How does a nanobody grip a site made largely of loops, where nonpolar groups sit among charges? On this HPr family phosphocarrier from Enterocloster, a tryptophan, a proline and a valine lie beside acidic side chains, backbone groups and the charged end of a helix. A binder has to cover the first kind of surface while satisfying the second. The structures and binding effects that follow may be plausible, but all are computed rather than measured.

Target: MQVVSARVTEPVGFHARPAAVAVTQAGRFKCSVELRYKDRTADMKSIIQIMKMGIPWDAQIEICCAGEDEKEAAEVIGRTMREKGLIE

Starting nanobody: QVQLVESGGGLVQAGGSLRLSCAASGYTSSITSMGWFRQAPGKEREGVAAMDLISGILLYADSVKGRFTISRDKGKNTVYLQMDSLKPEDTATYYCAAKVYGPNGWYKNQWGQGTQVTVSS

Structure prediction before any mutation:
């Protein structure tokens, strides 16, 4: 299992557009991708689950990748979300 | 690279008003959003209001809608938080925050030192 620990840099949090970016990136990989915030978790491949988490600006989150392509998934998802200004 | 300085906090009676200011200095062209957070003793820090400096979109926490207004100086990176109809529940340390494009090519959150707001009943 590979884990990306990050802090949210998007003032609107993970609403429709930022959530769509996250879903698109997670969907590229075969492994499971789980988004964790406090005691809540969501399938990062499900836009509805991500939006229901209500993740705000400055939230501390974890992205957990588990499966055959977990290393590439963690690297690419983490890098892409930082480049798009969603996390730091 | 970017420094944020808050001012305008203080003690006020319930129902009163305060205006907070946050002046940004340094490499301010890297700032894309500015906003306000607050933290009361024993509670987690929470977002209060934010402004996207590029689009002008404003965001407010539900608990402050209709009472607080975020604004900015034209052409400057100074944002204000006008706080009206203050309640004892608004008592907190208020922090200015900015989303900045850092020298390493990544975005990050930048924080001020905070200013105390105390609302007495």

Numbering runs sequentially along each chain and follows no antibody scheme. Each variant is built on the running best, initially the starting nanobody, and compared with it.

## Variant 1

After M34T/G35V, is the binder predicted to bind more or less avidly?

Result: Less avidly, it seems. Met34 and Gly35 in the binder's CDR1 only graze target Trp57, and the variant cannot be placed reliably. The branched replacements may disturb local packing, but their effects cannot be separated.

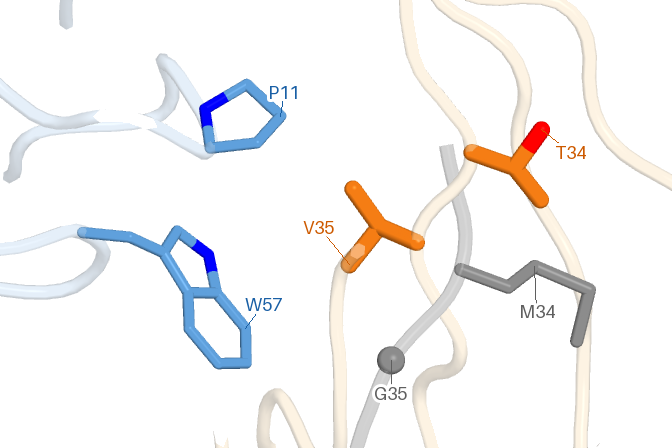
M34T/G35V near target Pro11 and Trp57, with old side chains gray, new ones orange and target residues blue. Each close-up shows one of several predicted models, with close polar atoms joined by dashes; some don't hold up in repeat predictions, and the text doesn't count them.

## Variant 2

Does A97S/K99S enhance predicted affinity over the running best?

Result: No, it is diminished. In CDR3, Ala97 rests against target Trp57. Binder Lys99 packs against target Thr9, Pro11 and Gly85, forms a salt bridge with Glu10 and hydrogen-bonds to the Gly85 backbone. No dependable pose emerges, but a short, neutral serine is unlikely to replace lysine's reach and charge.

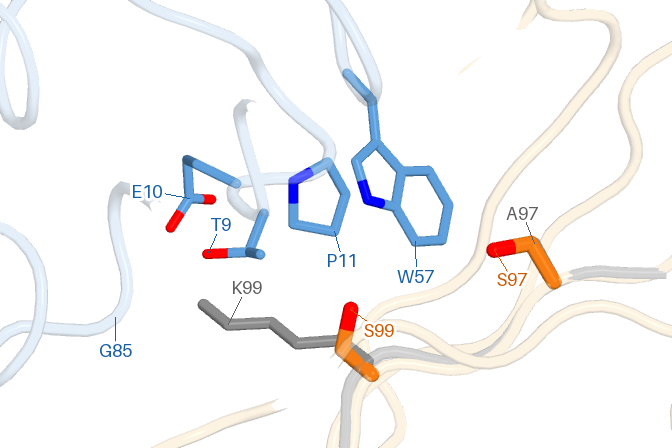
A97S/K99S overlaid on the earlier pose, with target Glu10, Trp57 and Gly85.

## Variant 3

What effect does A98H have on affinity?

Result: Predicted affinity decreases. Ala98 in CDR3 hardly meets target Trp57, and the variant's placement is uncertain, so contacts do not explain the loss. Histidine may be too bulky for the base of the loop.

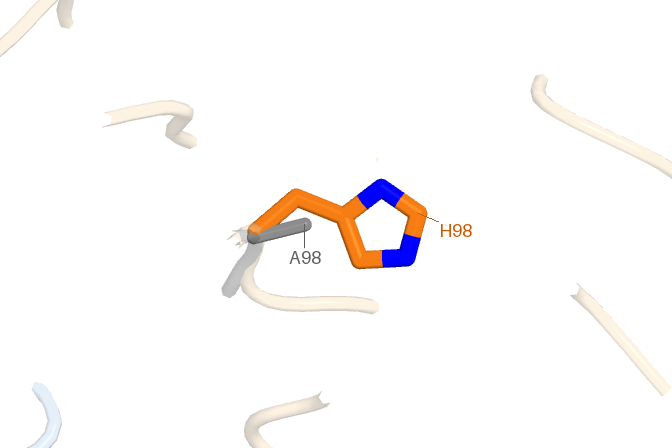
A98H overlaid on the earlier pose, with no target residue close enough to draw.

## Variant 4

With Y107M, is binding expected to be more or less avid?

Result: Less avid. Tyr107 in CDR3 lies against target Gly85, where the absence of a side chain leaves the backbone accessible. The variant has no trustworthy pose, though a flat ring plausibly covers such a surface better than flexible methionine.

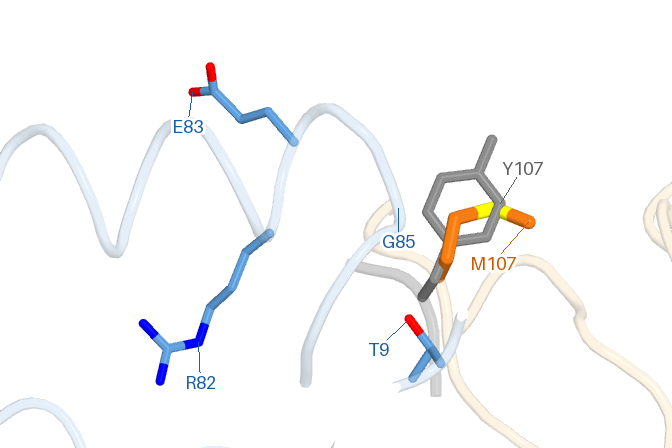
Y107M beside target Thr9, Arg82, Glu83 and Gly85.

## Variant 5

Does the A97Y/K99R variant show enhanced affinity?

Result: No, predicted affinity is diminished, and the binding geometry is unresolved. Tyrosine may overfill the space where binder Ala97 meets target Trp57. Arginine keeps the charge of binder Lys99, but its broader tip may fit poorly between target Glu10 and Gly85. Either substitution could be responsible.

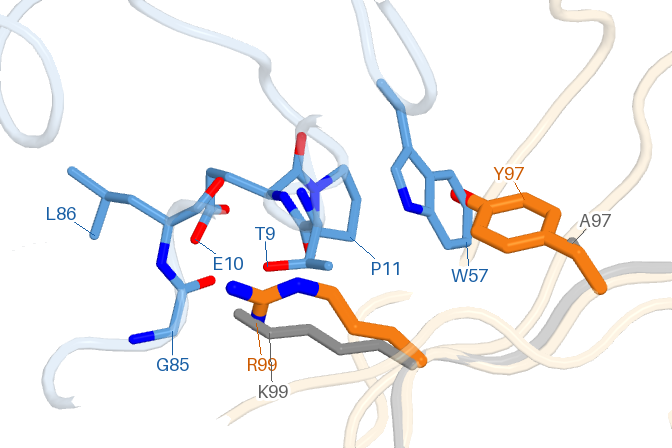
A97Y/K99R overlaid on the earlier pose, with target Glu10, Trp57 and Gly85.

## Variant 6

How does N109H affect affinity for the target?

Result: Computed affinity decreases. Asn109 in CDR3 hydrogen-bonds to the target's Val8 backbone, Trp57 and Asp58, and packs against Thr9 and Trp57, while its own backbone bonds to target Glu88. Histidine yields no reliable pose, suggesting that its ring does not fit this closely surrounded polar position.

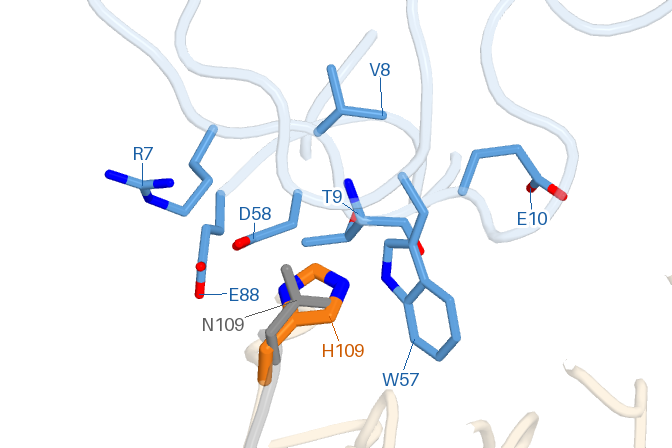
N109H overlaid on the earlier pose, with target Val8, Trp57, Asp58 and Glu88.

## Variant 7

After W106D, does the modelled binder hold on more or less avidly?

Result: Less avidly, it seems. Trp106 in CDR3 spreads over Arg79, Arg82 and Glu83 on the target helix. The arginines might seem to welcome aspartate, but no convincing complex results. Losing the broad ring, or bringing negative charge near target Glu83, probably outweighs any attraction.

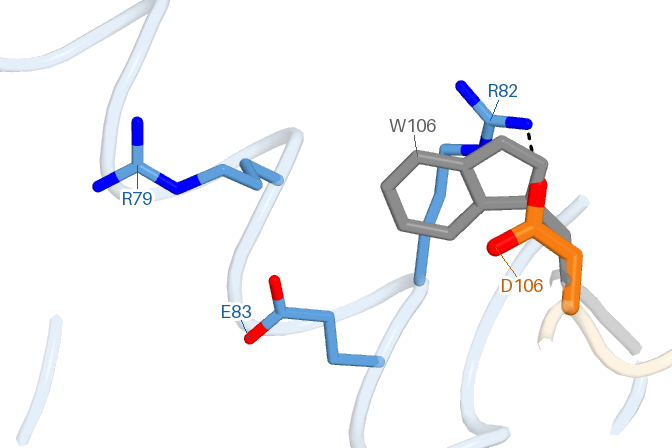
W106D beside target Arg79, Arg82 and Glu83.

## Variant 8

Does Y107F/N109H improve on the affinity of the running best?

Result: No, predicted affinity is diminished, with no settled pose. Phenylalanine retains the ring that meets target Gly85, while histidine again replaces the hydrogen-bonding binder Asn109. Since N109H is unfavorable alone, this pair says little about the tyrosine hydroxyl.

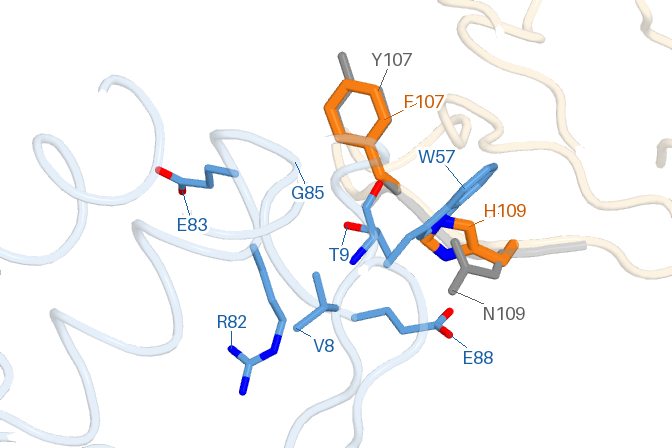
Y107F/N109H overlaid on the earlier pose, with target Trp57, Asp58 and Gly85.

## Variant 9

What does W106Y do to affinity?

Result: Predicted affinity increases, and this becomes the running best. Binder Tyr106 keeps the packing against target Arg82 and Glu83 but gives up Arg79, while neighboring Tyr107 gains contact with target Lys84. The smaller aromatic ring may let the loop settle better against the helix.

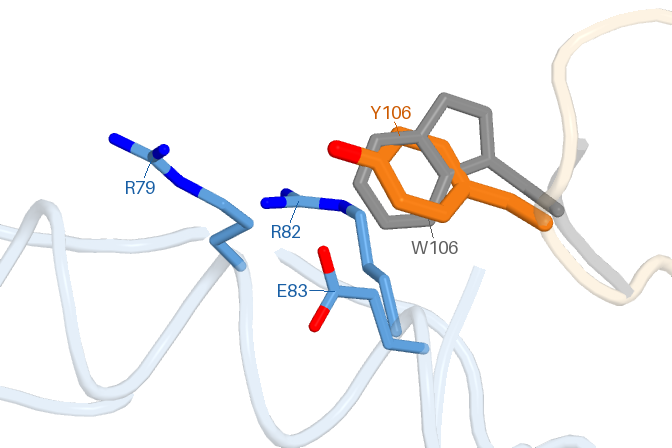
W106Y beside target Arg79, Arg82 and Glu83.

## Variant 10

After Y106R/N109Y, is binding predicted to be more or less avid?

Result: Far less avid, and the variant cannot be positioned with confidence. Arginine replaces the ring lying on target Arg82 and Glu83, possibly repelling the former. Tyrosine may crowd the space that binder Asn109 occupies between target Val8, Thr9 and Trp57. Neither effect is isolated.

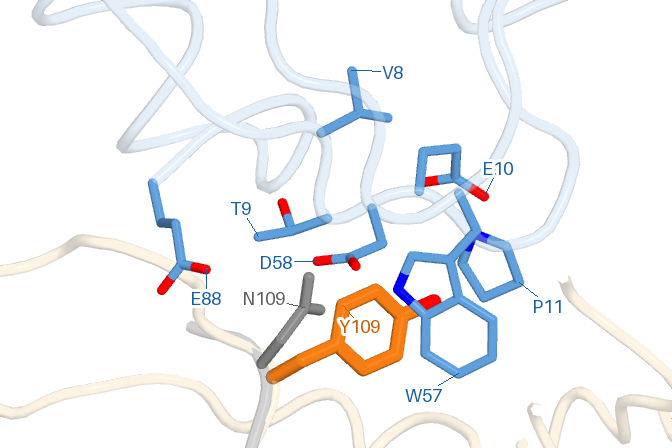
N109Y overlaid on the earlier pose, with target Val8, Thr9 and Trp57.

## Variant 11

Does G35L/A50L bring enhanced affinity?

Result: No, modelled affinity is greatly diminished. Gly35 in CDR1 skims target Trp57, and Ala50 in CDR2 packs against it. The new contacts are uncertain, but these small residues probably leave room for the target's indole ring that the leucines would take away.

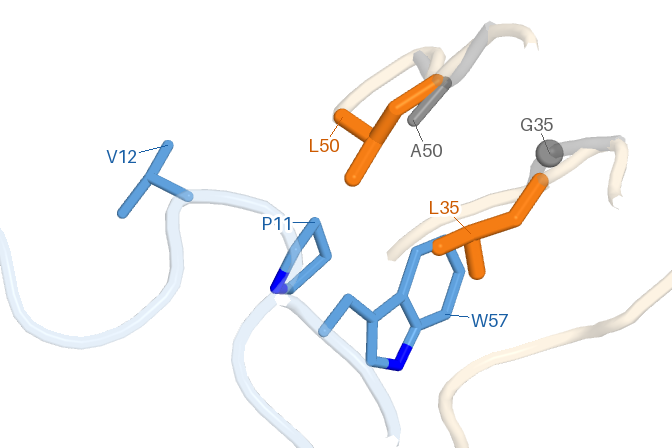
G35L/A50L overlaid on the earlier pose, with target Pro11, Val12 and Trp57.

## Variant 12

What is the effect of K99T on affinity?

Result: Predicted affinity decreases sharply, and no reliable pose remains. Here binder Lys99 is changed alone. Threonine cannot form the salt bridge to target Glu10 and is probably too short to reach the Gly85 backbone, which supports reading this lysine as an anchor.

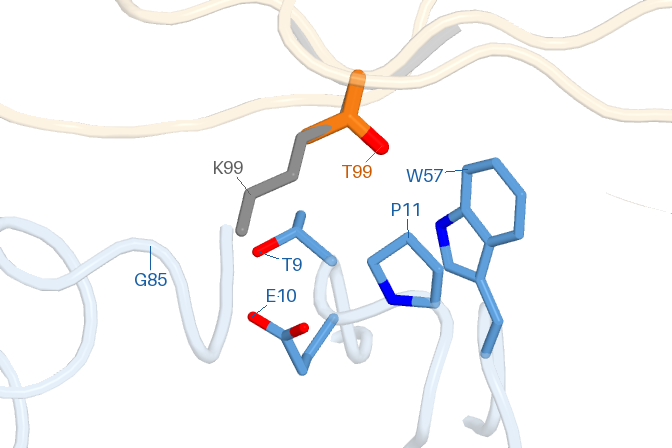
K99T overlaid on the earlier pose, with target Thr9, Glu10 and Gly85.

## Variant 13

With S33L/Y106D, is the binder expected to bind more or less avidly?

Result: Far less avidly, with its placement unresolved. Ser33 in CDR1 only brushes target Pro11, whereas binder Tyr106 lies on target Arg82 and Glu83. Aspartate at 106 is already unfavorable in variant 7, so whether leucine adds to the loss is unknown.

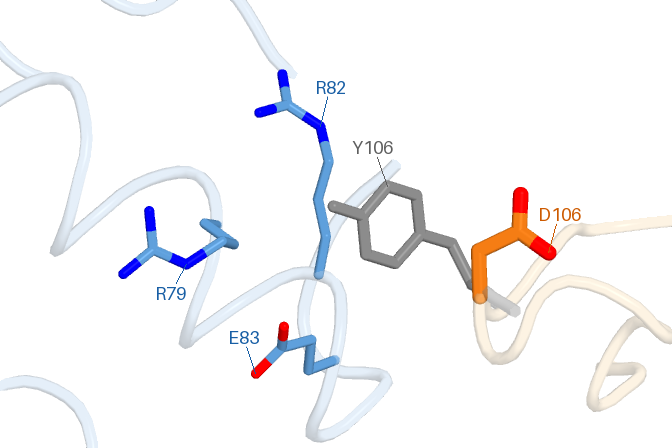
Y106D beside target Arg79, Arg82 and Glu83.

## Variant 14

Does I54S/N109T show enhanced affinity over the running best?

Result: Yes, predicted affinity is enhanced, and both substitutions are carried forward. Binder Thr109 keeps the hydrogen bond and packing with target Trp57 and the backbone bond to Glu88, but drops asparagine's contacts with Val8 and Thr9. Position 54 in CDR2 makes no steady contact before or after. The contacts alone do not explain the gain, and neither substitution can claim it separately.

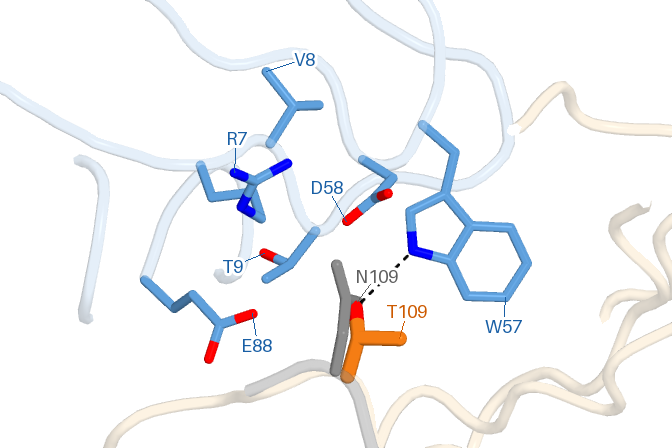
N109T among target Val8, Thr9, Trp57 and Glu88.

## Variant 15

How does S33A/G102L change affinity?

Result: Computed affinity increases, giving a new running best. Binder Ala33 packs against target Pro11, which serine only grazes, and a methyl group suits that nonpolar ring. Position 102 in CDR3 has no lasting target contact as glycine or leucine, but it could influence loop shape, so the credit stays with the pair.

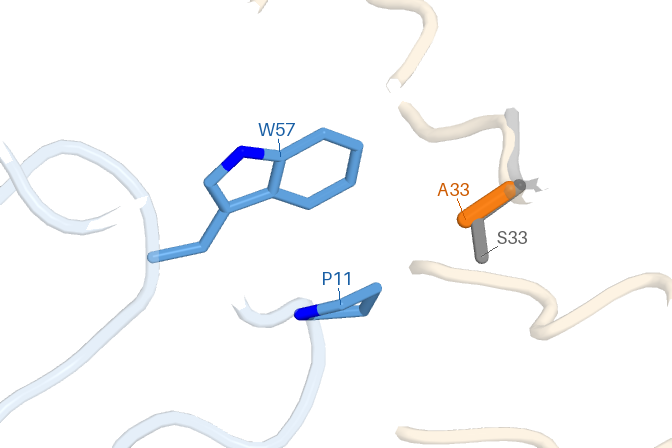
S33A beside target Pro11 and Trp57.

## Variant 16

After Y106Q/K108R, is modelled binding more or less avid?

Result: Less avid, it seems. Binder Gln106 still meets target Arg82 but loses Glu83, and binder Lys99 loses its packing against target Pro11. At CDR3 position 108, lysine and arginine alike scarcely reach target Thr9 and Glu88. The missing ring is the likelier cause, although it is not tested alone here.

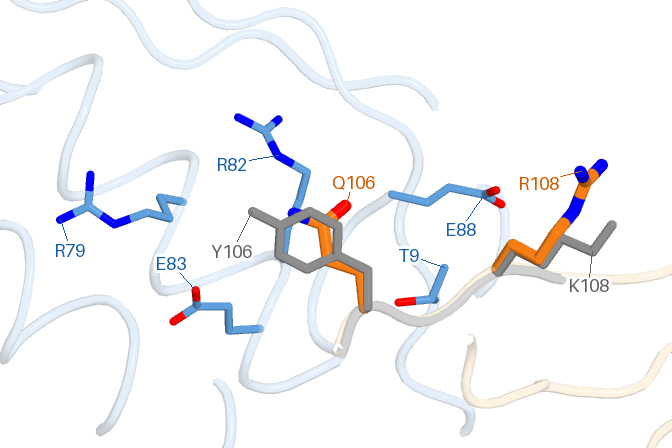
Y106Q/K108R with target Thr9, Arg82, Glu83 and Glu88.

## Variant 17

Is affinity enhanced by Y107N/T109Y?

Result: No, it is predicted to be greatly diminished, and no credible pose is found. The pair removes the ring covering target Lys84 and Gly85, and puts a large ring where binder Thr109 bonds to target Trp57. Lost packing and crowding would both agree with earlier variants.

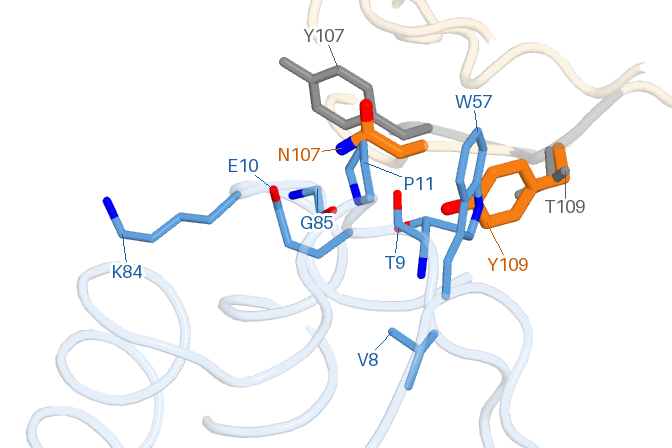
Y107N/T109Y overlaid on the earlier pose, with target Trp57, Lys84 and Gly85.

## Variant 18

What effect does I57T/Y107R have on affinity?

Result: Predicted affinity decreases sharply, despite several new contacts. In the binder's CDR2, Thr57 meets target Val12, whereas Ile57 has no steady partner. Binder Arg107 keeps target Gly85 and hydrogen-bonds to the Glu83 backbone, but loses Lys84. Binder Ala50 gains packing against target Pro11, while binder Lys99 loses it and bonds to the target Thr9 backbone.

These exchanges do not readily explain so large a loss. One possibility is that arginine, close to target Arg82 and Lys84, is a poor replacement for a neutral ring.

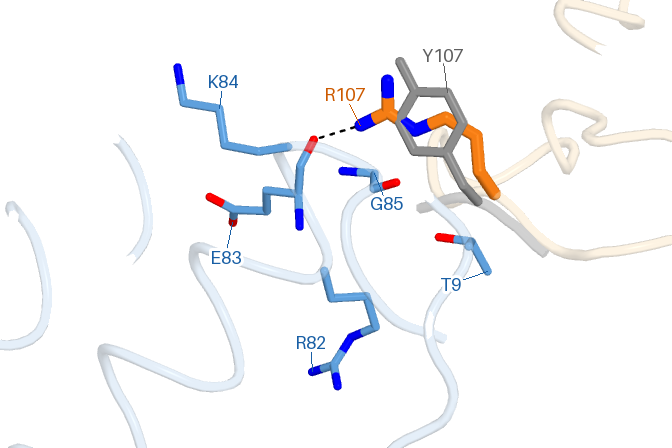
Y107R beside target Arg82, Glu83, Lys84 and Gly85.

## What this target wants

The best design overall is variant 15, which carries S33A/I54S/G102L/W106Y/N109T and is predicted to bind far better than the starting nanobody.

Final sequence: QVQLVESGGGLVQAGGSLRLSCAASGYTSSITAMGWFRQAPGKEREGVAAMDLSSGILLYADSVKGRFTISRDKGKNTVYLQMDSLKPEDTATYYCAAKVYLPNGYYKTQWGQGTQVTVSS

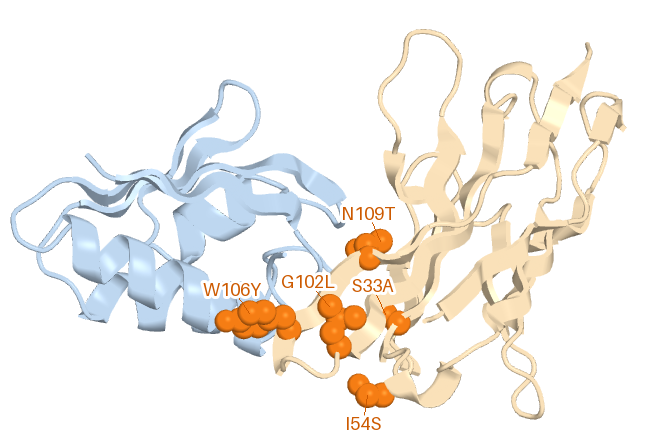
The whole final complex, with the target pale blue, the binder pale orange and side chains that differ from the start as orange spheres.

In this confidently modelled interface, the binder's Phe37, Ala50, Ala97 and Thr109 gather around target Trp57, while its Ala33 and Leu59 cover target Pro11. Framework Glu44 forms a salt bridge with target Lys38, and framework Phe37 and Trp111 lie against target Asp58. Binder Asp52 sits near the like charge of target Glu10, a possible liability that remains untested.

The predictions favor lysine at binder position 99, long enough to reach both target Glu10 and the Gly85 backbone. They favor tyrosines at 106 and 107 against the end of the target helix, and a compact hydrogen-bonding residue such as threonine at 109. Small residues appear to suit binder positions 33, 35, 50, 97 and 98, although most of that evidence comes from paired substitutions. Binder Ser54 and Leu102 accompany gains without a demonstrated role of their own.

The predictions disfavor shortening binder Lys99, replacing the rings at 106 and 107 with charged or flexible side chains, and adding bulk around target Trp57, especially a ring at binder position 109.